# Lecture notes: a nanobody against the archaeal Rpo11 subunit

The surface at issue is an exposed β-strand of Rpo11, an archaeal RNA polymerase subunit, together with the end of a nearby helix. The strand offers a large aromatic side chain flanked by smaller greasy ones, and charged residues lie around it. The binder is a nanobody, a single antibody domain that reaches its target mainly through three loops, CDR1 to CDR3.

Target, Rpo11: MKLEFLKDEKNHLEAIMHGEDHSFPNALREKLSAAKGVEFVAVTREHPTAADPKLVLKTKGKDARAVLADAIKELQKDARTFASSMKRHV

Starting nanobody: QVQLVESGGGLVQTGDSLRLSCAASGRSISGYVMGWFRQAPGKERELVAAINRSGSFTYYADFAKGRFTISRDNAKNMLYLRMSSLKPEDTAVYYCAASRRKGITPAPDDWDYWGQGTQVTVSS

Predicted structure:
């Protein structure tokens, strides 16, 4: 996944998420919506079938890039923990 | 559990105004992000407007900006949507919703409690 920033302000990010995995953008939105300092988060597409998803993130009292980075790190940690749990249930 | 009941829908003409109300019971809405969604026949439910717990931040969909105003009265446990300059395209069932999340999100799956909806029909 690569981020192409359309807007990169302290409390307002807009970025295209380049990649084919629909589940990651939704998981990131879910993680961000629960995070401290987040006022608004959305994942949208200009074309339902062809466009990469666009993340819109607005924050208050916290740096939007820091909030985004922490959410990505937490999502990666959760994926590792889930994979380990699945192996134990075999 | 919070229960949400919408009212104020009806049949109006293009250019008219309506005020939708959402009465909450069971719990105070002060702990929730509140929002109005709408769903036209054959379309997905879409966020119209939302307001954070304190009322200090509001979000409006592009089609609602300049025409619609969301407000909340935590003391009365009420959410409102004032709609002006109504168009036939605004015809839909309007739903009151509440979320335990901290941030506003347009994704319906992130909202925890829903009303039954109130019909708004705008004739040409």
């Amino acid at each position: 996944m690569k981020l192409e920033f359309l807007k990169d302000e302290k409390n307002h990010l807009e970025a295209i998420m380049h990649g084919e995995d629909h589940s990651f953008p939704n998981a990131l939105r879910e993680k961000l919506s629960a995070a401290k300092g987040v006022e608004f988060v959305a994942v949208t597409r200009e074309h339902p079938t062809a466009a990469d998803p666009k993340l819109v993130l607005k924050t208050k009292g916290k740096d939007a890039r820091a909030v985004l980075a922490d959410a990505i790190k937490e999502l990666q940690k959760d994926a590792r923990t889930f994979a380990s749990s699945m192996k134990r249930h075999v | 559990q919070v229960q949400l009941v919408e009212s104020g829908g009806g049949l109006v003409q293009t250019g008219d105004s309506l005020r939708l109300s959402c009465a909450a019971s069971g719990r105070s809405i002060s702990g929730y992000v509140m929002g109005w969604f709408r769903q036209a026949p054959g379309k997905e439910r879409e966020l119209v407007a939302a307001i954070n717990r304190s009322g200090s931040f509001t979000y409006y969909a592009d089609f609602a900006k300049g025409r619609f105003t969301i407000s909340r009265d935590n003391a009365k446990n009420m959410l409102y949507l004032r709609m002006s300059s109504l168009k036939p395209e605004d015809t839909a069932v309007y739903y009151c919703a509440a979320s335990r999340r901290k941030g506003i999100t347009p994704a319906p799956d992130d909202w925890d409690y829903w009303g039954q909806g109130t019909q708004v029909t705008v004739s040409s």

Numbering simply runs along each chain as shown. Structures and outcomes alike are computed, not measured, so experiments could disagree with them.

In the starting model, binder F57 and Y59 (CDR2) rest against target F40, and F57 also touches E39. CDR3 does the rest. The backbones of K102 and G103 hydrogen-bond to S33, and that of I104 to E39 and V41. The side chains of I104 and P106 cover F40, R101 pairs with E30, and D110 pairs with R29. Each trial below alters the best design so far, called the template.

## Trial 1: Y59W/I104L/D110G

Three changes come together, one in CDR2 and two in CDR3. The trial is less likely to bind, by the model, and the template stays. Before the changes, Y59 and I104 both cover target F40 and D110 forms a salt bridge with R29. Afterwards the model finds no trustworthy placement, so no new contacts can be read. Glycine has no charge to offer R29, which may contribute, but the three effects cannot be separated.

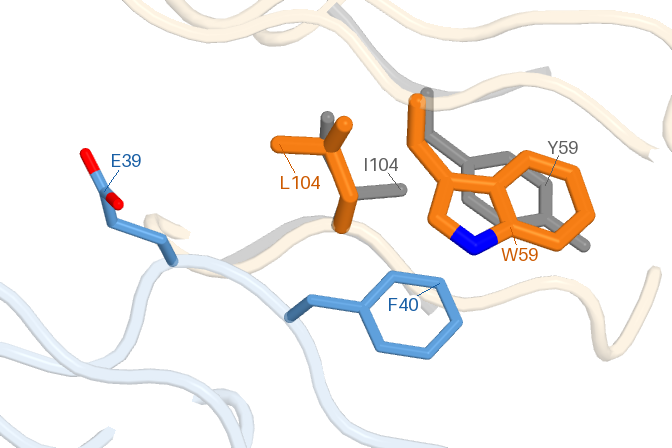
Close-up of Y59W and I104L near target E39 and F40, with the old side chains gray, the new ones orange and the target blue. Dashes in these pictures mark polar contacts in a single prediction; the text goes by what most predictions agree on, which may be fewer bonds.

## Trial 2: K102T/T105I

Both changes sit in CDR3. Together they are predicted to be harmful, and the template is kept. K102 lies along target K36 while its backbone bonds to S33; T105 makes only fleeting contact with R29, S33 and V41. The variant gives no dependable pose. Threonine is much shorter than lysine and probably cannot cover K36 as well, though T105I may matter too.

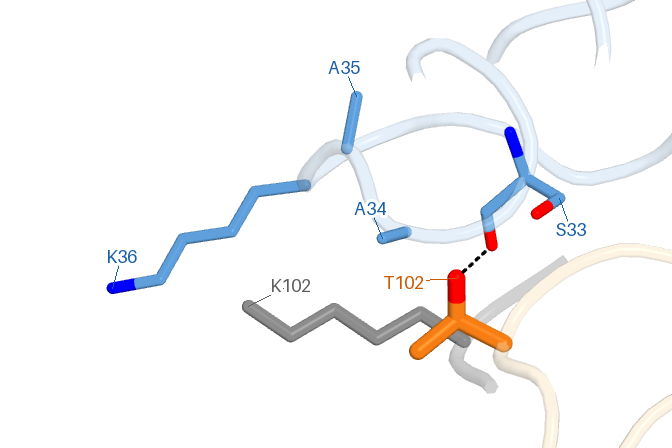
Close-up of K102T with target residues S33 to K36.

## Trial 3: I104N/A107R

Two more CDR3 changes are tried, and the pair is less likely to bind, by the model. The template does not move. I104 sets a greasy side chain on F40, and A107 touches R29. How the new residues would sit is unresolved. A likely reason is a poor chemical match: asparagine is polar where F40 is greasy, and R107 brings a positive charge towards the positive R29.

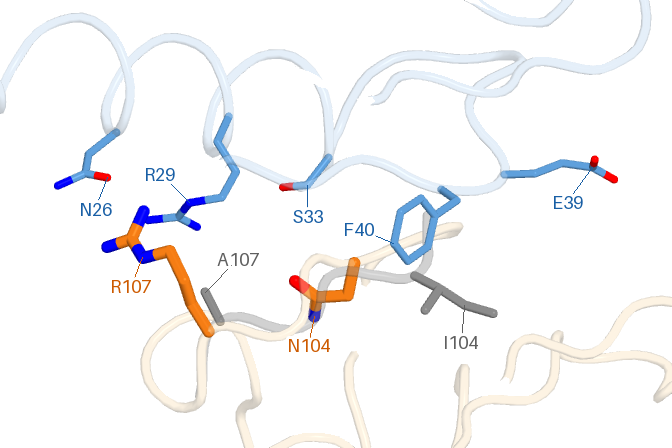
I104N and A107R laid onto the earlier design's pose, with target N26, R29, S33, E39 and F40.

## Trial 4: D110E

This single change in CDR3 lengthens an acidic side chain without altering its charge. It is predicted to be helpful, and E110 enters the template. D110 already pairs with target R29. E110 keeps that salt bridge, lies against R29 and E30, and adds a hydrogen bond to S33. Nearby, T105 now hydrogen-bonds to the backbone of V41, while R101 loses its salt bridge with E30. The extra length plausibly explains the wider contact, and it appears to outweigh the closeness of two negative charges, E110 and E30.

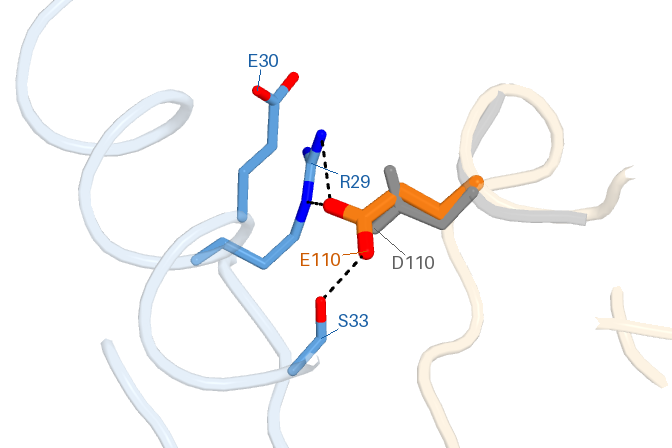
Close-up of D110E with target R29, E30 and S33.

## Trial 5: I104Y/T105V/E110Y

Three CDR3 positions change at once. The set is predicted to be strongly harmful, and the template stands. It replaces I104 on F40, T105 with its bond to the backbone of V41, and E110 with its salt bridge to R29. The model cannot place the result with confidence. Tyrosine at 110 is normally uncharged, so losing the partner for R29 is one probable cost among three possible ones.

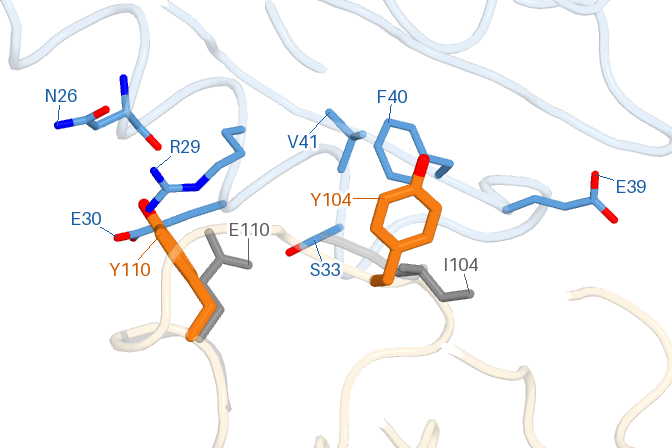
I104Y and E110Y laid onto the earlier design's pose, with target residues including R29, E30, S33 and F40.

## Trial 6: P106A/E110D

One change trims a proline and the other restores the original aspartate, both in CDR3. Together they are less likely to bind, by the model, so P106 and E110 remain. P106 covers target F40 and A42, whereas A106 only grazes V43 and T44. D110 keeps its salt bridge with R29 but not the other contacts of E110. The whole pose shifts, and the backbone bond from K102 to S33 goes. Alanine's smaller greasy surface may be part of the reason.

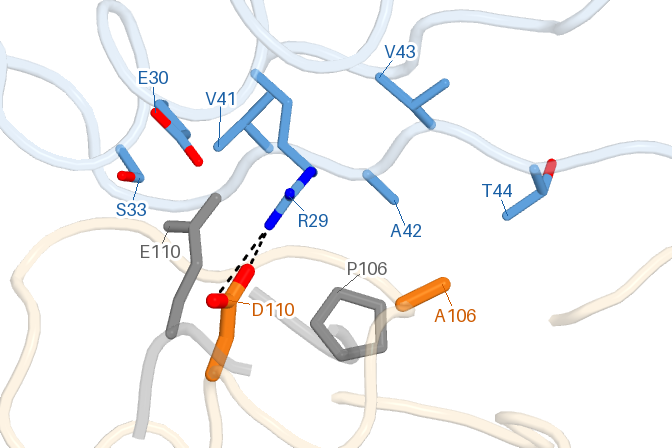
Close-up of P106A and E110D with target residues including R29, S33, A42 and T44.

## Trial 7: I104F

A lone CDR3 change swaps a branched greasy side chain for an aromatic ring. It is predicted to be strongly harmful, and I104 stays in the template. I104 bonds through its backbone to target E39 and V41 and rests on F40. With F104, no reliable pose emerges. Phenylalanine is greasy too, so polarity is not the problem; its greater bulk may not suit this particular arrangement.

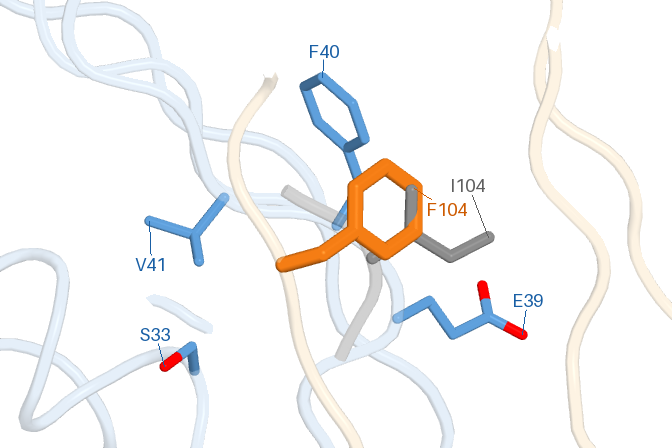
I104F laid onto the earlier design's pose, with target S33, E39, F40 and V41.

## Trial 8: S56N/G103P

The first change is in CDR2, the second in CDR3. The pair is more likely to bind, by the model, and both join the template. S56 has no steady partner, while N56 lies against target K60. G103 gives up its backbone bond to S33, but P103 covers S33, V38, E39 and V41. N52 also gains a hydrogen bond to E39. Proline offers a greasy surface that glycine lacks, which fits the broader contact, though N56 may share the credit.

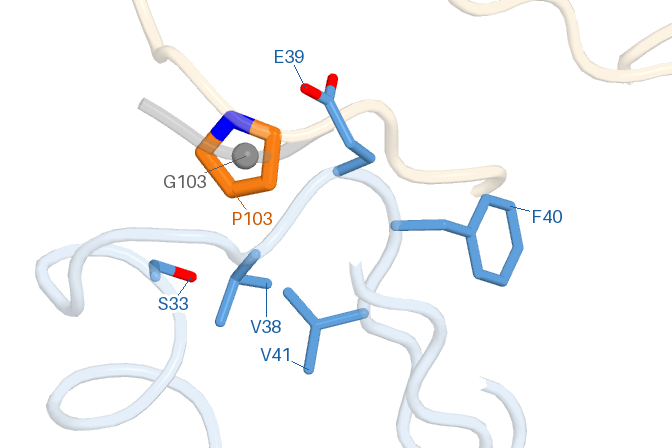
Close-up of G103P with target S33, V38, E39, F40 and V41.

## Trial 9: K102E/I104F

Two neighbouring CDR3 residues change. The pair is much less likely to bind, by the model, and the template is unchanged. K102 has no steady contact at this stage, whereas I104 still bonds to E39 and V41 and rests on F40. The new pose is too uncertain to interpret. F104 was also costly alone in trial 7, so its bulk is again a suspect, but K102E is not cleared.

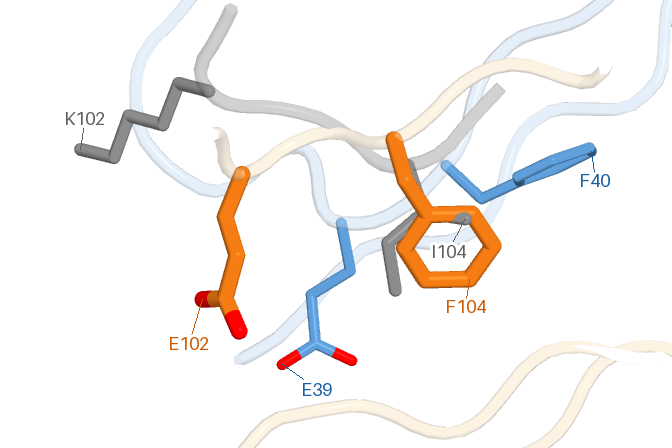
Close-up of K102E and I104F near target E39 and F40.

## Trial 10: V33A/Y59F/I104F

One change falls in each CDR. Together they are predicted to be helpful, and all three are carried forward. V33 touches nothing steadily, nor does A33. Y59 rests on F40 alone; F59 reaches F40, A42, T44 and V56. F104 keeps the backbone bond to E39 and covers E39 and F40. The pose shifts, so F57 meets H12, D62 meets E46, and E110 loses R29. Phenylalanine lacks tyrosine's polar hydroxyl, which may suit the greasy patch around F59. F104 evidently can be accepted in this company, but the trial does not show which partner permits it.

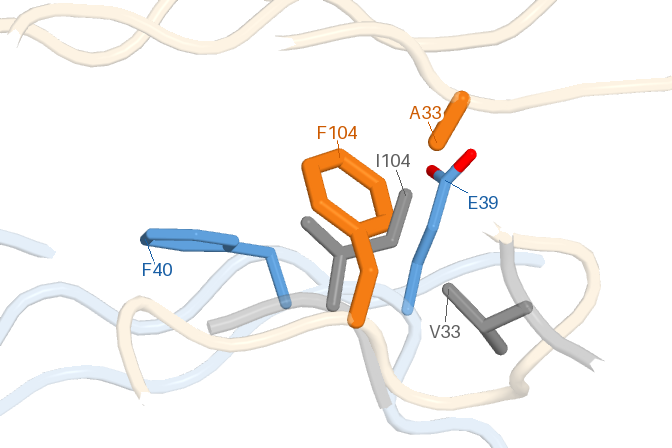
Close-up of V33A and I104F with target E39 and F40.

## Trial 11: P103K/P106W

Both CDR3 prolines are replaced. The result is much less likely to bind, by the model, and the prolines stay. P103 lies against target S33, V38 and E39, and P106 against F40 and A42. No firm pose replaces them. Lysine puts a charge where proline covers greasy V38, and tryptophan is far bulkier than proline; either could hurt.

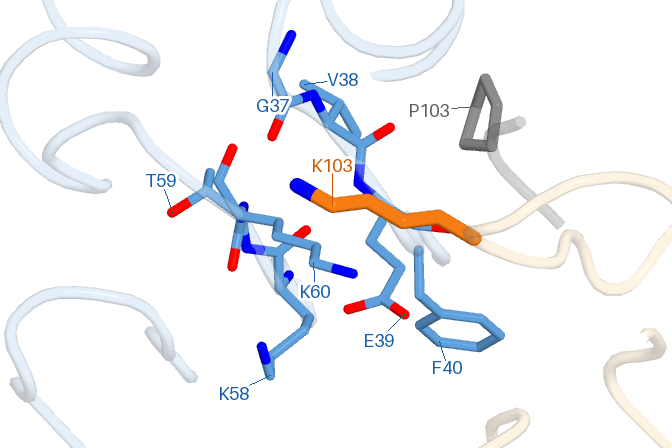
P103K laid onto the earlier design's pose, with target residues including V38, E39, F40 and K60.

## Trial 12: F57I/F59N

Both CDR2 phenylalanines change. This is predicted to be strongly harmful, and the template keeps them. F57 covers target H12, F40 and K58, while F59 covers F40, A42, T44 and V56. The variant's contacts cannot be trusted. Both aromatic rings are gone, and N59 is polar against a largely greasy patch, a plausible cause of the loss.

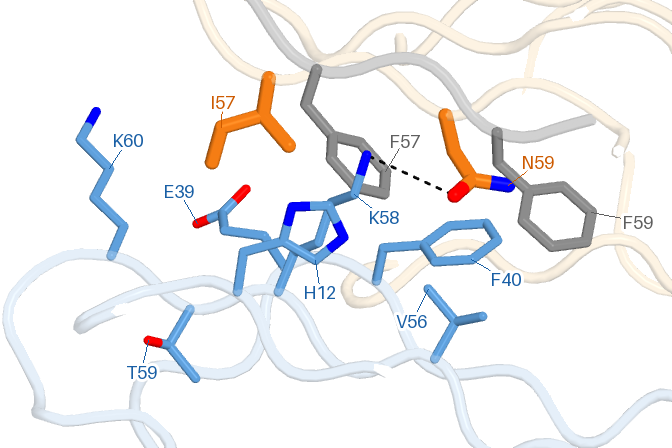
Close-up of F57I and F59N with target residues including H12, F40, V56 and K58.

## Trial 13: F57P/F59M/F104A

Three phenylalanines, two in CDR2 and one in CDR3, are replaced together. The design is much less likely to bind, by the model, and the template holds. All three rings touch F40 beforehand; afterwards no clear pose remains. Methionine is still greasy, so the loss probably reflects missing aromatic surface overall, but no single position can be blamed.

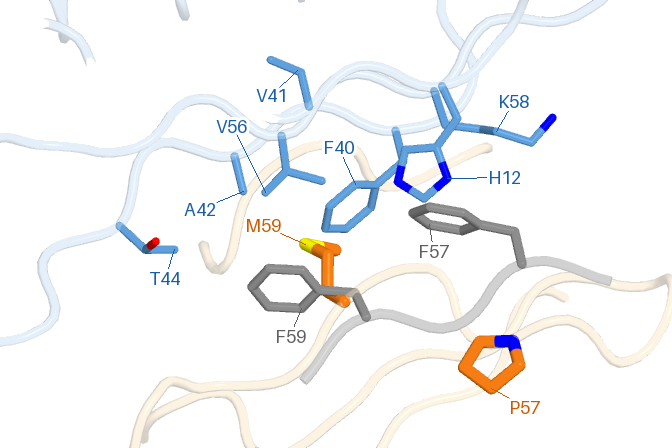
F57P and F59M laid onto the earlier design's pose, with target residues including H12, F40, A42 and V56.

## Trial 14: K102E/E110D

Both changes are in CDR3: one reverses a charge, the other shortens an acid. The pair is predicted to be helpful, and both enter the template. K102 merely grazes V38, whereas E102 forms a salt bridge with target K60, despite lying near the like-charged E39. Position 110 has no steady contact before or after. The new pairing of opposite charges is the likelier reason, though E110D is not tested alone here.

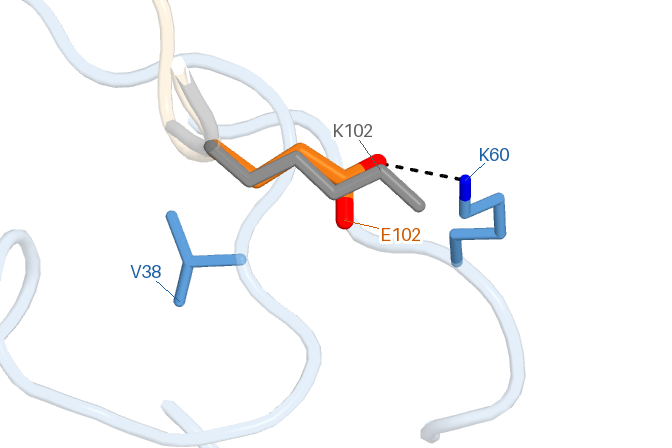
Close-up of K102E with target V38 and K60.

## Trial 15: F57W/T105R

One CDR2 and one CDR3 residue grow larger. Together they are predicted to be strongly harmful, so neither is kept. F57 covers H12, F40 and K58; T105 only brushes F40 and V41. The model offers no convincing pose. W57 is still aromatic, so size is a more likely difficulty than lost aromaticity, and R105 adds both bulk and charge.

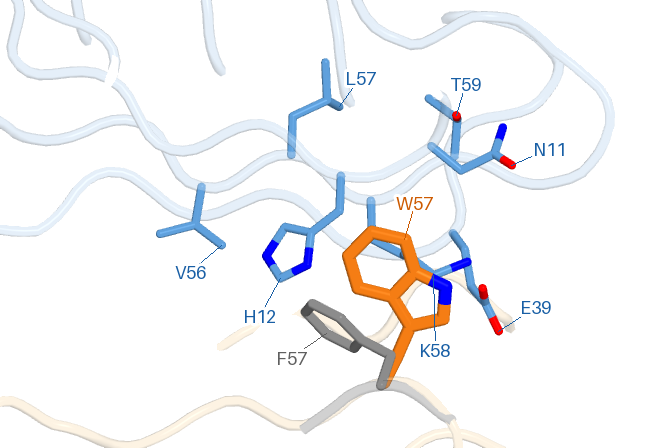
F57W laid onto the earlier design's pose, with target residues including H12, V56 and K58.

## Trial 16: P103E

A single CDR3 change puts an acid in place of proline. It is much less likely to bind, by the model, and P103 stays. P103 covers target S33, V38, E39, F40 and V41, and the variant has no settled pose. A negative charge beside E39 and among greasy residues is a probable reason.

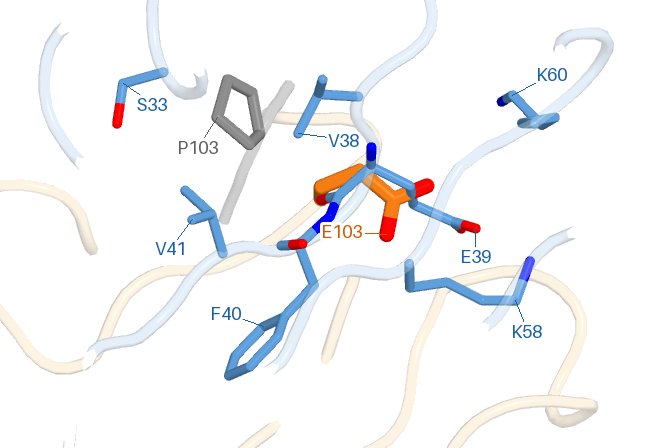
P103E laid onto the earlier design's pose, with target residues including V38, E39, F40 and K60.

## Trial 17: F57Y/T105A

The last pair makes small alterations in CDR2 and CDR3. It is nevertheless predicted to be strongly harmful, and the template survives. F57 covers H12, F40 and K58, while T105 has only slight contact with F40 and V41. The variant's pose is unclear. Tyrosine adds just a hydroxyl and alanine removes little, so the contacts do not explain so large a loss.

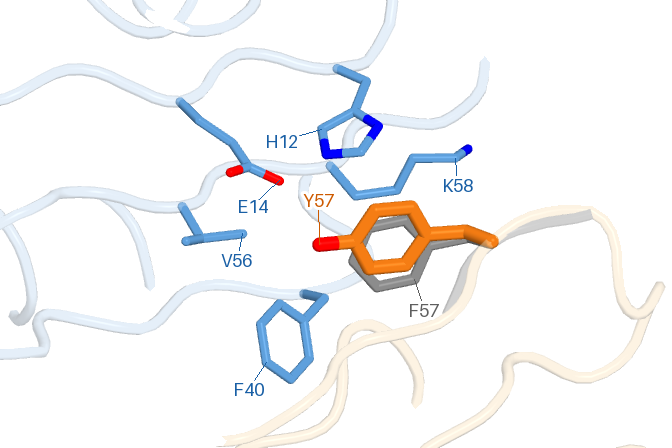
F57Y laid onto the earlier design's pose, with target H12, E14, F40, V56 and K58.

## The design that stands

The best design is the template set in trial 14. It differs from the start by V33A, S56N, Y59F, K102E, G103P and I104F; position 110 is aspartate again. The model ranks it far ahead of the start, with a confident predicted interface.

Final nanobody: QVQLVESGGGLVQTGDSLRLSCAASGRSISGYAMGWFRQAPGKERELVAAINRSGNFTFYADFAKGRFTISRDNAKNMLYLRMSSLKPEDTAVYYCAASRREPFTPAPDDWDYWGQGTQVTVSS

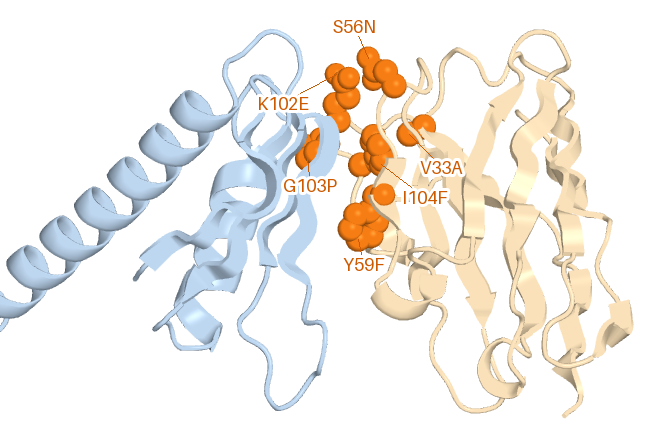
The whole final complex, target pale blue and binder pale orange, with side chains that differ from the start as orange spheres.

## What this target wants from a binder

The predictions favor a greasy, largely aromatic cover over target F40. Binder F57, F59, F104 and P106 supply it, with F59 extending to A42, T44 and V56. Every replacement tried at 57 loses, even tyrosine and tryptophan, but always alongside another change. F104 depends on its setting: it fails alone in the earlier pose and succeeds with V33A and Y59F.

Position 103 favors proline against S33, V38 and V41. Glutamate fails there by itself, and lysine fails together with P106W. Around this core, charges should be matched: E102 facing K60 looks useful, as does D62 near K54. An acid at 110 helps while R29 is within reach, but matters less once the pose has shifted.

The predictions advise against polar or charged side chains over the greasy strand, and against altering T105, though that residue never changes alone. Above all, they favor judging a side chain in its current pose, since the same change can fare differently in another.